Scientist: What is the target?

Colleague: It is a pentapeptide repeat-containing protein from Millionella massiliensis, or possibly one domain of it.

Scientist: The binder is a nanobody, and both chains are numbered sequentially as shown.

Target: MERTLFTGSVLRECFFSECDLAEADFSECDLERTLFEQCRLEGADFRAAFAFTIDPAVNRMRGARFSRGGLEGLLTQFGLRIEE

Starting design: QVQLVESGGGLVQAGDSLRLSCAASGRTFSTYAMGWFRQALGKEREFVAVIAAFTGYTYYTDSVKGRFTISRDNAKNTVYLQMNSLKPEDTAVYYCARWRKGKVYRMSDSRGYDYWGQGTQVTVSS

A model of the two together, with the target as the first chain:
Amino acid sequence: MERTLFTGSVLRECFFSECDLAEADFSECDLERTLFEQCRLEGADFRAAFAFTIDPAVNRMRGARFSRGGLEGLLTQFGLRIEE
Amino acid sequence: QVQLVESGGGLVQAGDSLRLSCAASGRTFSTYAMGWFRQALGKEREFVAVIAAFTGYTYYTDSVKGRFTISRDNAKNTVYLQMNSLKPEDTAVYYCARWRKGKVYRMSDSRGYDYWGQGTQVTVSS
């Protein structure tokens, strides 16, 4: 799969397993309950994606782009107490 | 080559519990997400549950949520379906399936799975 544009897609409840998603653009995607495992996500753009939960320990994410407001989506799988 | 063998089906009464097992032979069970589907007589095959390979994430169809639990034991190359509070509408042949790598599908889409077991019959009488 070459550089893939998912822009504006409703991608709820999908499973990406060992997918090559380097530089993929997830802008305006709704990723609620969507799972990524063992994916190549280097340089992938999540800055304008919604509702994602992505475990950095099980994906290759060097250079992936996130907004500050979306960073919690990388942490929920760790069982952290995120407090104000 | 992968073989998936389901077991644990049978005839039970409404309200009973039953535990299905799916033993995987062949390579690399621990790296594949695994799912359960079922097919009632005269109906299309439907998604029941899936469990991810690395995160342990689980997802269920609405009609079984809260009653069924999918789990896995990678040391035994086995996936389980614990079925509690069984109802007559749960009567079906239950199939174990292995997730297809490298493509994206909804978790409930049978096209996302590349190997299937032969099935085990579950019959729930009222």

Where is the site?

Colleague: It covers the target's strand from Cys14 to Ser17, the strand residues Leu35 and Glu37, and nearby loop residues including Glu13, Glu18, Gln38 and Val58. The structures and binding effects, however plausible, are all computed rather than measured.

Scientist: Does the A33L+F54Y design hold on to the target more tightly?

Colleague: Seemingly not; its predicted grip loosens. In CDR1, Leu33 meets the target's Phe15, as alanine does. In CDR2, Tyr54 keeps phenylalanine's contacts with the target's Glu37, Gln38 and Val58. Leucine may crowd its spot, but the contacts show no cause. The starting sequence remains the working design.

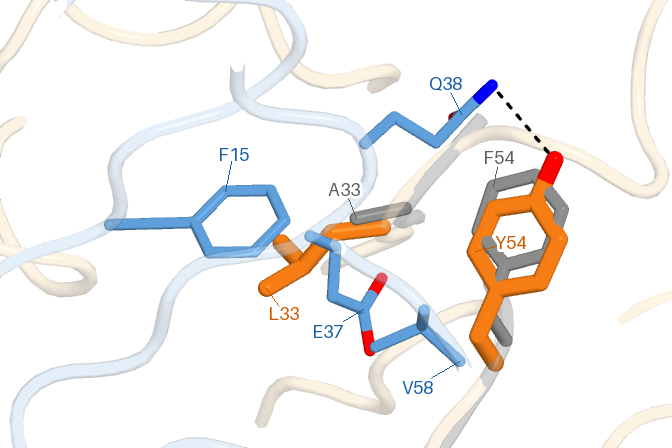
A33L and F54Y beside the target's Phe15, Glu37, Gln38 and Val58, with old side chains gray, new ones orange and target residues blue. Dashes in these pictures mark polar contacts in a single prediction; a bond that most other predictions lack is treated as absent in the text.

Scientist: Can I order Y59N+W99D+R106A without worrying about losing binding?

Colleague: No, binding is predicted to drop. In CDR2, Asn59 hydrogen-bonds to the target's Glu13 and Arg33 but lacks tyrosine's packing against Glu13. In CDR3, Asp99 trades tryptophan's contact with the target's Phe15 for a hydrogen bond to Ser17, and Ala106 loses arginine's bond to the Arg12 backbone. The new polar contacts may not repay these losses, so all three replacements are dropped.

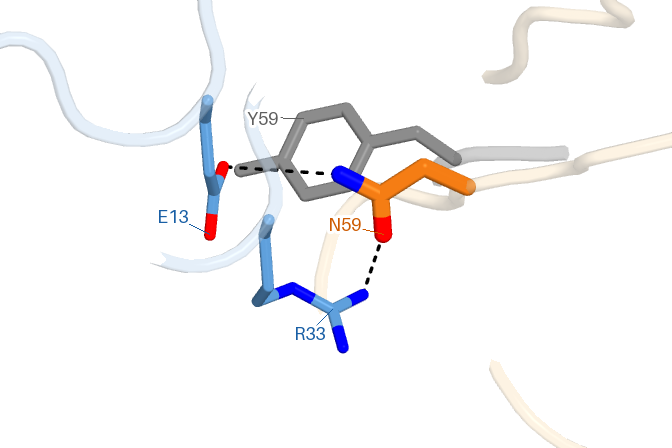
Y59N with the target's Glu13 and Arg33.

Scientist: Does A53Y bind more tightly than the working design?

Colleague: No, predicted binding is essentially unchanged. The backbone of Ala53, in CDR2, hydrogen-bonds to the target's Glu37, whereas Tyr53 only grazes that residue. The ring finds no new partner, and alanine stays.

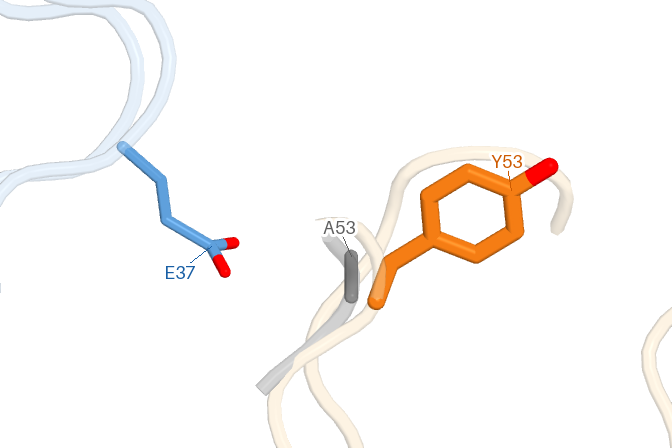
A53Y near the target's Glu37.

Scientist: Does V50I give a firmer hold?

Colleague: Seemingly yes, according to the predictions. Val50, in CDR2, has no lasting contact with the target, while the longer isoleucine just reaches its Phe15. Extra hydrocarbon beside that ring plausibly fills some space, although the binder's Met107 stops leaning on the target's Glu13. V50I enters the working design.

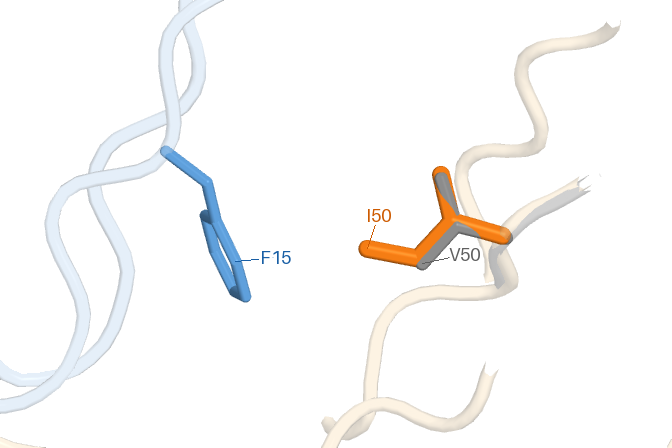
V50I beside the target's Phe15.

Scientist: Is I50S+F54Y+G102S safe to order?

Colleague: No, expect weaker binding. Ser50 gives up the light touch on the target's Phe15. Tyr54 keeps its contacts with the target's Glu37 and Gln38 and adds Val58. In CDR3, Ser102 retains glycine's backbone pairing with the target's Ser17 and adds a hydrogen bond to the Glu18 backbone. Lost hydrocarbon at position 50 could outweigh those additions, though the replacements aren't separated. None is kept.

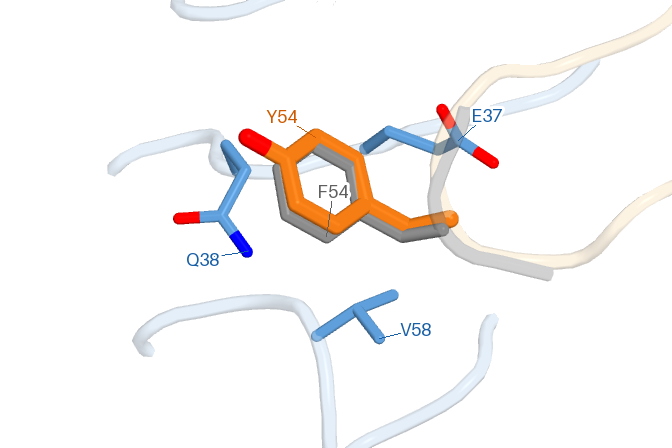
F54Y with the target's Glu37, Gln38 and Val58.

Scientist: Does A33D+G56L+Y105F bind more tightly than the working design?

Colleague: No; modelled binding is weaker. Asp33 still touches the target's Phe15 and gains a hydrogen bond to Ser17, but it brings a negative charge close to the target's Glu37. Leu56 in CDR2 only brushes Glu37, as glycine does, and Phe105 in CDR3 preserves the backbone pairing with Phe15. Repulsion is a reasonable suspect, and the working design stands.

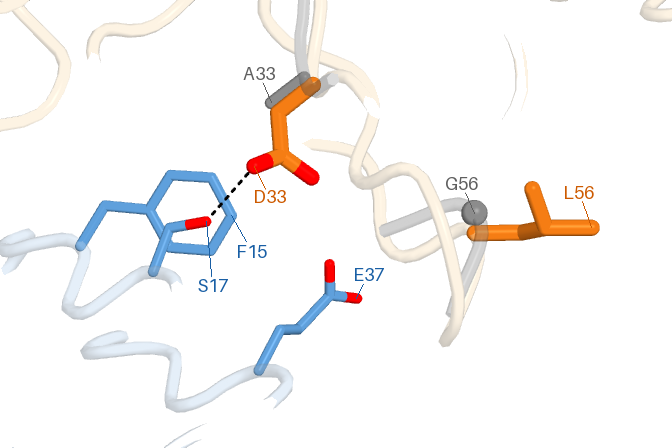
A33D and G56L with the target's Phe15, Ser17 and Glu37.

Scientist: Does the Y105D design grip more tightly?

Colleague: Seemingly not; its computed grip stays similar. The binder's residue 105 pairs with the target's Phe15 backbone to backbone, which aspartate does just as tyrosine does. That probably explains why such a different side chain is tolerated. Tyr105 stays.

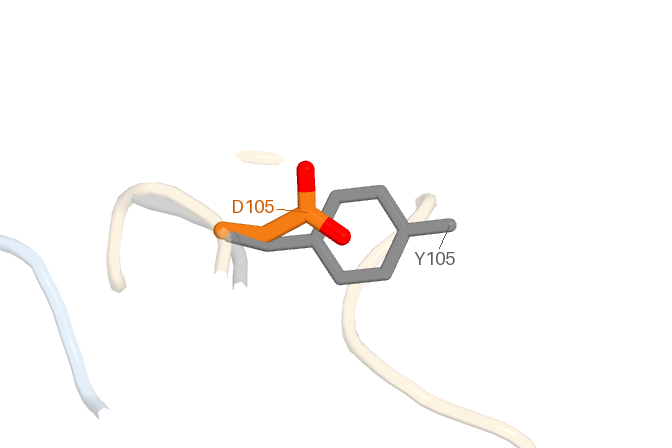
Y105D, with no target residue close enough to be drawn.

Scientist: Could I order I50L+W99F without losing binding?

Colleague: Yes, predicted binding improves. Leu50 skims the target's Phe15 like isoleucine, and Phe99 rests against it like tryptophan. The binder's Met107 also regains contact with the target's Glu13. The new hydrophobic shapes may fit around Phe15 better, but neither replacement can be credited alone. Both join the working design.

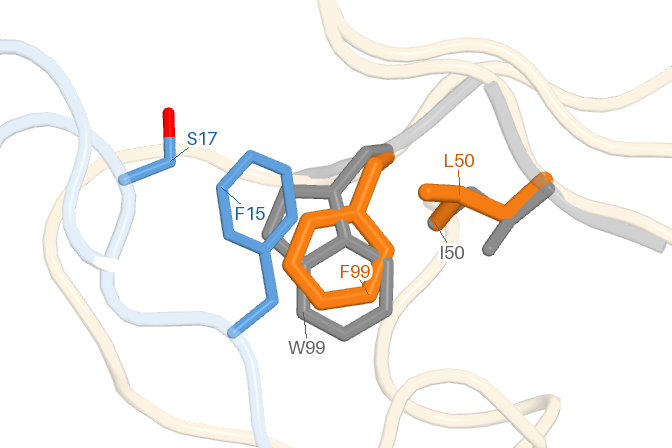
I50L and W99F with the target's Phe15 and Ser17.

Scientist: Does A52G bind more tightly than that?

Colleague: No, predicted binding is about the same. Ala52, in CDR2, lightly touches the target's Phe15, Leu35 and Glu37, and glycine loses the touch on Phe15. Meanwhile the binder's Thr55 reaches the target's Leu35, and its Tyr57 hydrogen-bonds to the target's Arg33 backbone. The loop seems to resettle without a net gain, so the working design is unchanged.

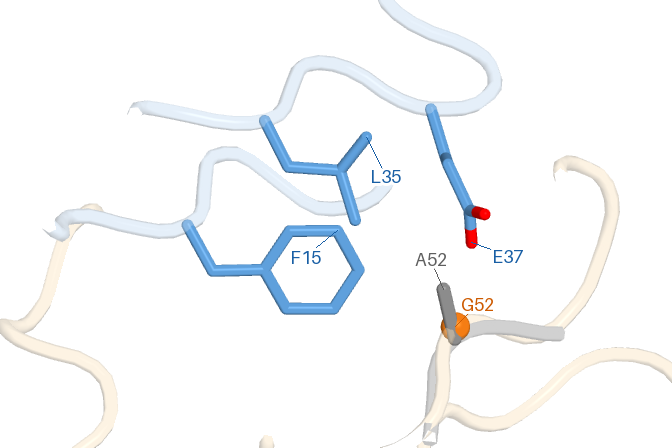
A52G near the target's Phe15, Leu35 and Glu37.

Scientist: Does A33D+F54L+R100K strengthen the hold?

Colleague: Seemingly not; the modelled hold weakens. Asp33 again bonds to the target's Ser17 while sitting near the like-charged Glu37. Leu54 keeps contact with the target's Gln38 and Val58 but loses Glu37, and the binder's backbone at both 53 and 54 stops hydrogen-bonding to that glutamate. Lys100 in CDR3 only grazes Ser17, like arginine. Disruption around Glu37 is the likely cost, and the design is set aside.

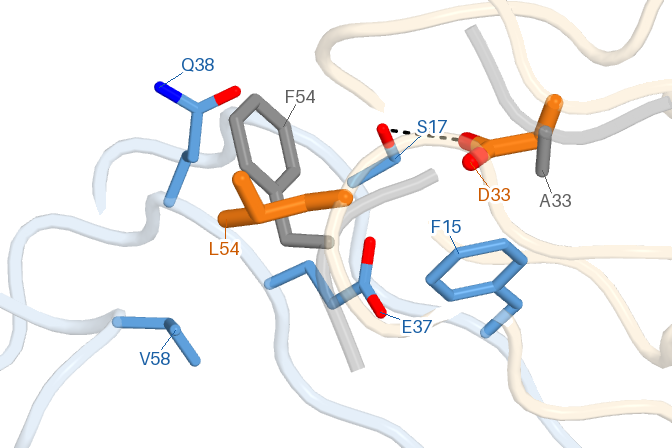
A33D and F54L with the target's Phe15, Ser17, Glu37, Gln38 and Val58.

Scientist: Can I safely order F54Y by itself?

Colleague: Yes, binding is expected to hold steady. Tyrosine reproduces phenylalanine's backbone bond to the target's Glu37 and its packing against Glu37, Gln38 and Val58. This suggests that the earlier losses involving F54Y came from the accompanying replacements, though the backgrounds differ. Phe54 stays.

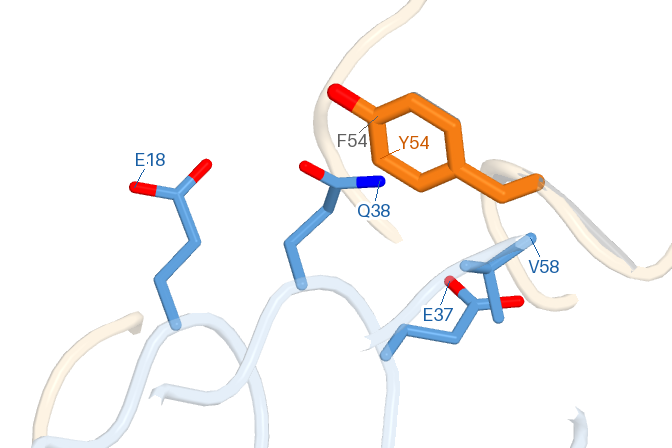
F54Y with the target's Glu18, Glu37, Gln38 and Val58.

Scientist: Is R106W a tighter binder than the working design?

Colleague: No, computed binding is essentially the same. Trp106 keeps a hydrogen bond to the backbone of the target's Arg12 and adds contact with Cys14. A positive charge appears unnecessary here, but the ring brings no clear benefit, so arginine remains.

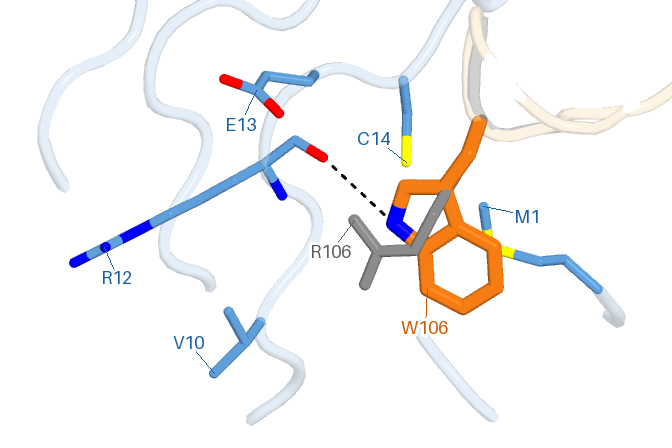
R106W beside the target's Val10, Arg12, Glu13 and Cys14.

Scientist: Does K101Y hold the target more tightly?

Colleague: Seemingly not; the predicted grip slackens. Lys101, in CDR3, lies along the target's Glu18 and forms a salt bridge with it. Tyrosine rests against Glu18 and neighbouring Ser17 but has no positive charge to offer. The extra packing apparently cannot replace the salt bridge, and lysine stays.

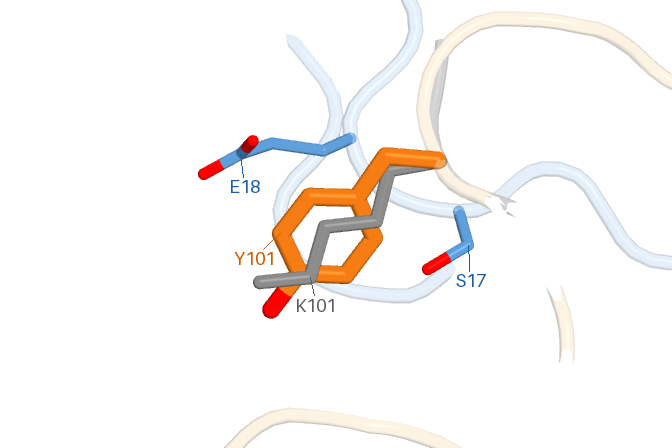
K101Y with the target's Ser17 and Glu18.

Scientist: Can I order F54W+F99H without worrying about binding?

Colleague: Yes, the prediction is that it holds steady. Trp54 keeps phenylalanine's contacts with the target's Glu37, Gln38 and Val58, and His99 still lies against the target's Phe15. Both positions seem to accept other flat rings, unless opposing effects cancel. Neither replacement is adopted.

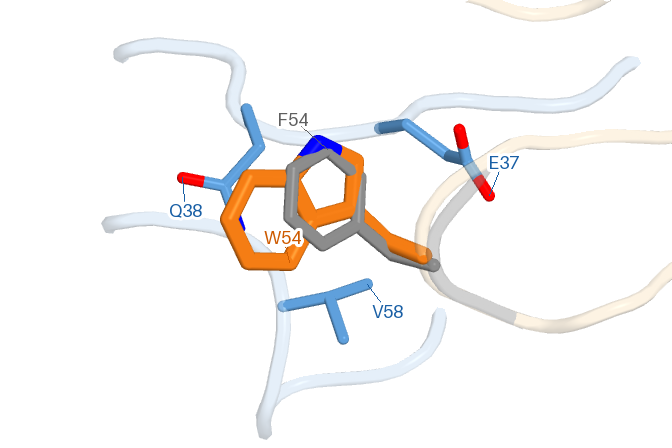
F54W with the target's Glu37, Gln38 and Val58.

Scientist: Does F99Y+G102K bind more tightly than the working design?

Colleague: No, modelled binding hardly changes. Tyr99 keeps its ring against the target's Phe15, adds a hydrogen bond to that residue's backbone and reaches Ser17. Lys102 maintains the backbone pairing with Ser17. A new hydrogen bond may gain little when it displaces bonds to water. The working design stands.

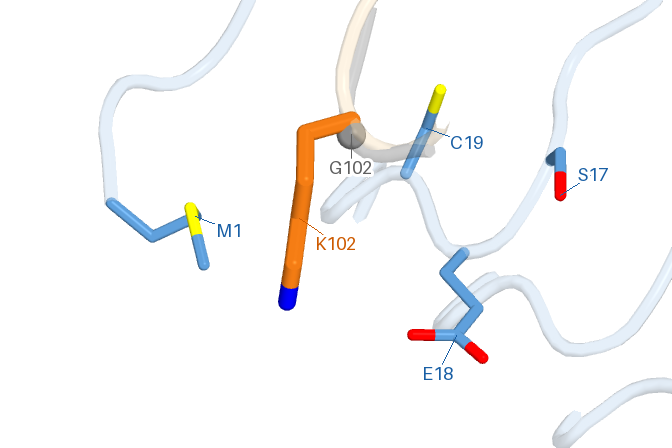
G102K near the target's Ser17, Glu18 and Cys19.

Scientist: Does the A33G+A52G+V104W design hold on more tightly?

Colleague: Seemingly yes; its predicted grip tightens. In CDR3, Val104 touches the target's Cys14 and Phe16, and tryptophan extends across that hydrophobic patch to Phe6 and Leu11. Both glycines ease away from the target's Phe15, while the binder's Leu50 settles against it. The binder's Thr55 gains contact with the target's Val58, and Tyr57 bonds to the Arg33 backbone, though Tyr59 loses its bond to the target's Glu13.

Tryptophan's wider coverage is an attractive explanation, since A52G alone changes little, but Gly33 could contribute too. All three enter the working design.

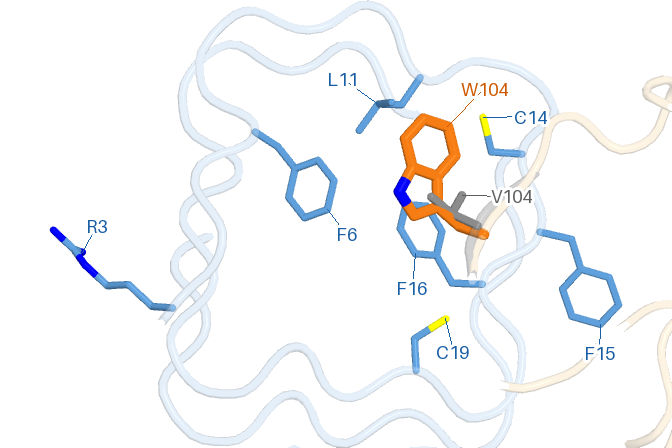
V104W with the target's Phe6, Leu11, Cys14 and Phe16.

Scientist: Would G52D+R106K be safe to order?

Colleague: No, binding likely drops, going by the model. Asp52 presses against the target's Phe15 and Leu35 and puts a negative charge near Glu37, which loses its hydrogen bonds from the binder's Phe54 and Thr55. Lys106 keeps the bond to the target's Arg12 backbone and touches Cys14, but lacks the bond arginine now makes to the Val10 backbone. Repulsion at Glu37 plausibly dominates, though lysine may share the cost. Neither is kept.

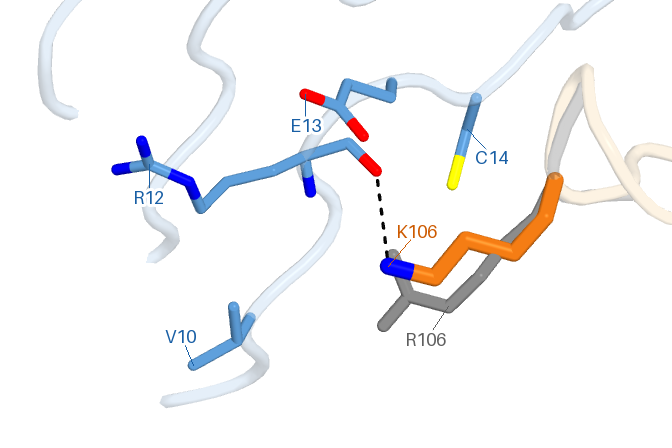
R106K with the target's Val10, Arg12, Glu13 and Cys14.

Scientist: Does L50Y+G102T bind more tightly than the working design?

Colleague: No; predicted binding is far weaker. Tyr50 still contacts the target's Phe15, and Thr102 still pairs with its Ser17. The binder's Thr55 loses the target's Val58, while Arg106 gains a salt bridge to Glu13. These changes don't explain so large a fall. Tyrosine may be too bulky, or branched threonine may strain the loop. Both are dropped.

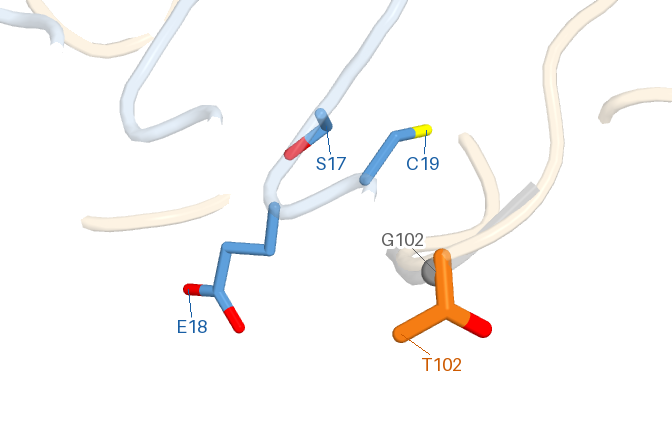
G102T near the target's Ser17, Glu18 and Cys19.

Scientist: Which design is best overall?

Colleague: It is the one carrying A33G+V50L+A52G+W99F+V104W. It is predicted to bind far better than the start, and its interface is modelled with confidence.

Final design: QVQLVESGGGLVQAGDSLRLSCAASGRTFSTYGMGWFRQALGKEREFVALIGAFTGYTYYTDSVKGRFTISRDNAKNTVYLQMNSLKPEDTAVYYCARFRKGKWYRMSDSRGYDYWGQGTQVTVSS

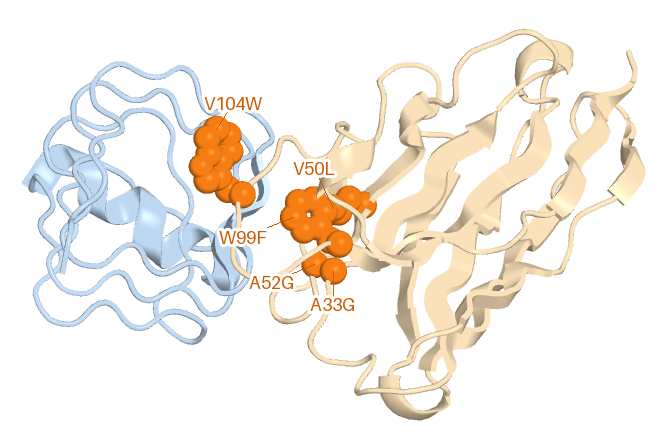
The whole final complex, with the target pale blue, the binder pale orange and side chains that differ from the start as orange spheres.

Scientist: So what does this target want from a binder?

Colleague: The predictions favor a CDR3 that pairs its backbone at 102, 105 and 107 with the target's Ser17, Phe15 and Glu13, leaving some side-chain freedom at 105. They favor a positive Lys101 opposite the target's Glu18, a large hydrogen-bond donor at 106, and a broad Trp104 over the target's Phe6, Leu11, Cys14 and Phe16.

Around the target's Phe15, they favor a medium aliphatic residue at 50 and a ring at 99, alongside Met107, with small residues at 33 and 52. In CDR2, they favor an aromatic residue at 54 and intact hydrogen bonds from positions 53 to 55 to the target's Glu37.

What they suggest avoiding is loss of the Lys101 charge and, on evidence from combined replacements, aspartate at 33 or 52 near Glu37, serine or tyrosine at 50, and especially Tyr50 together with Thr102.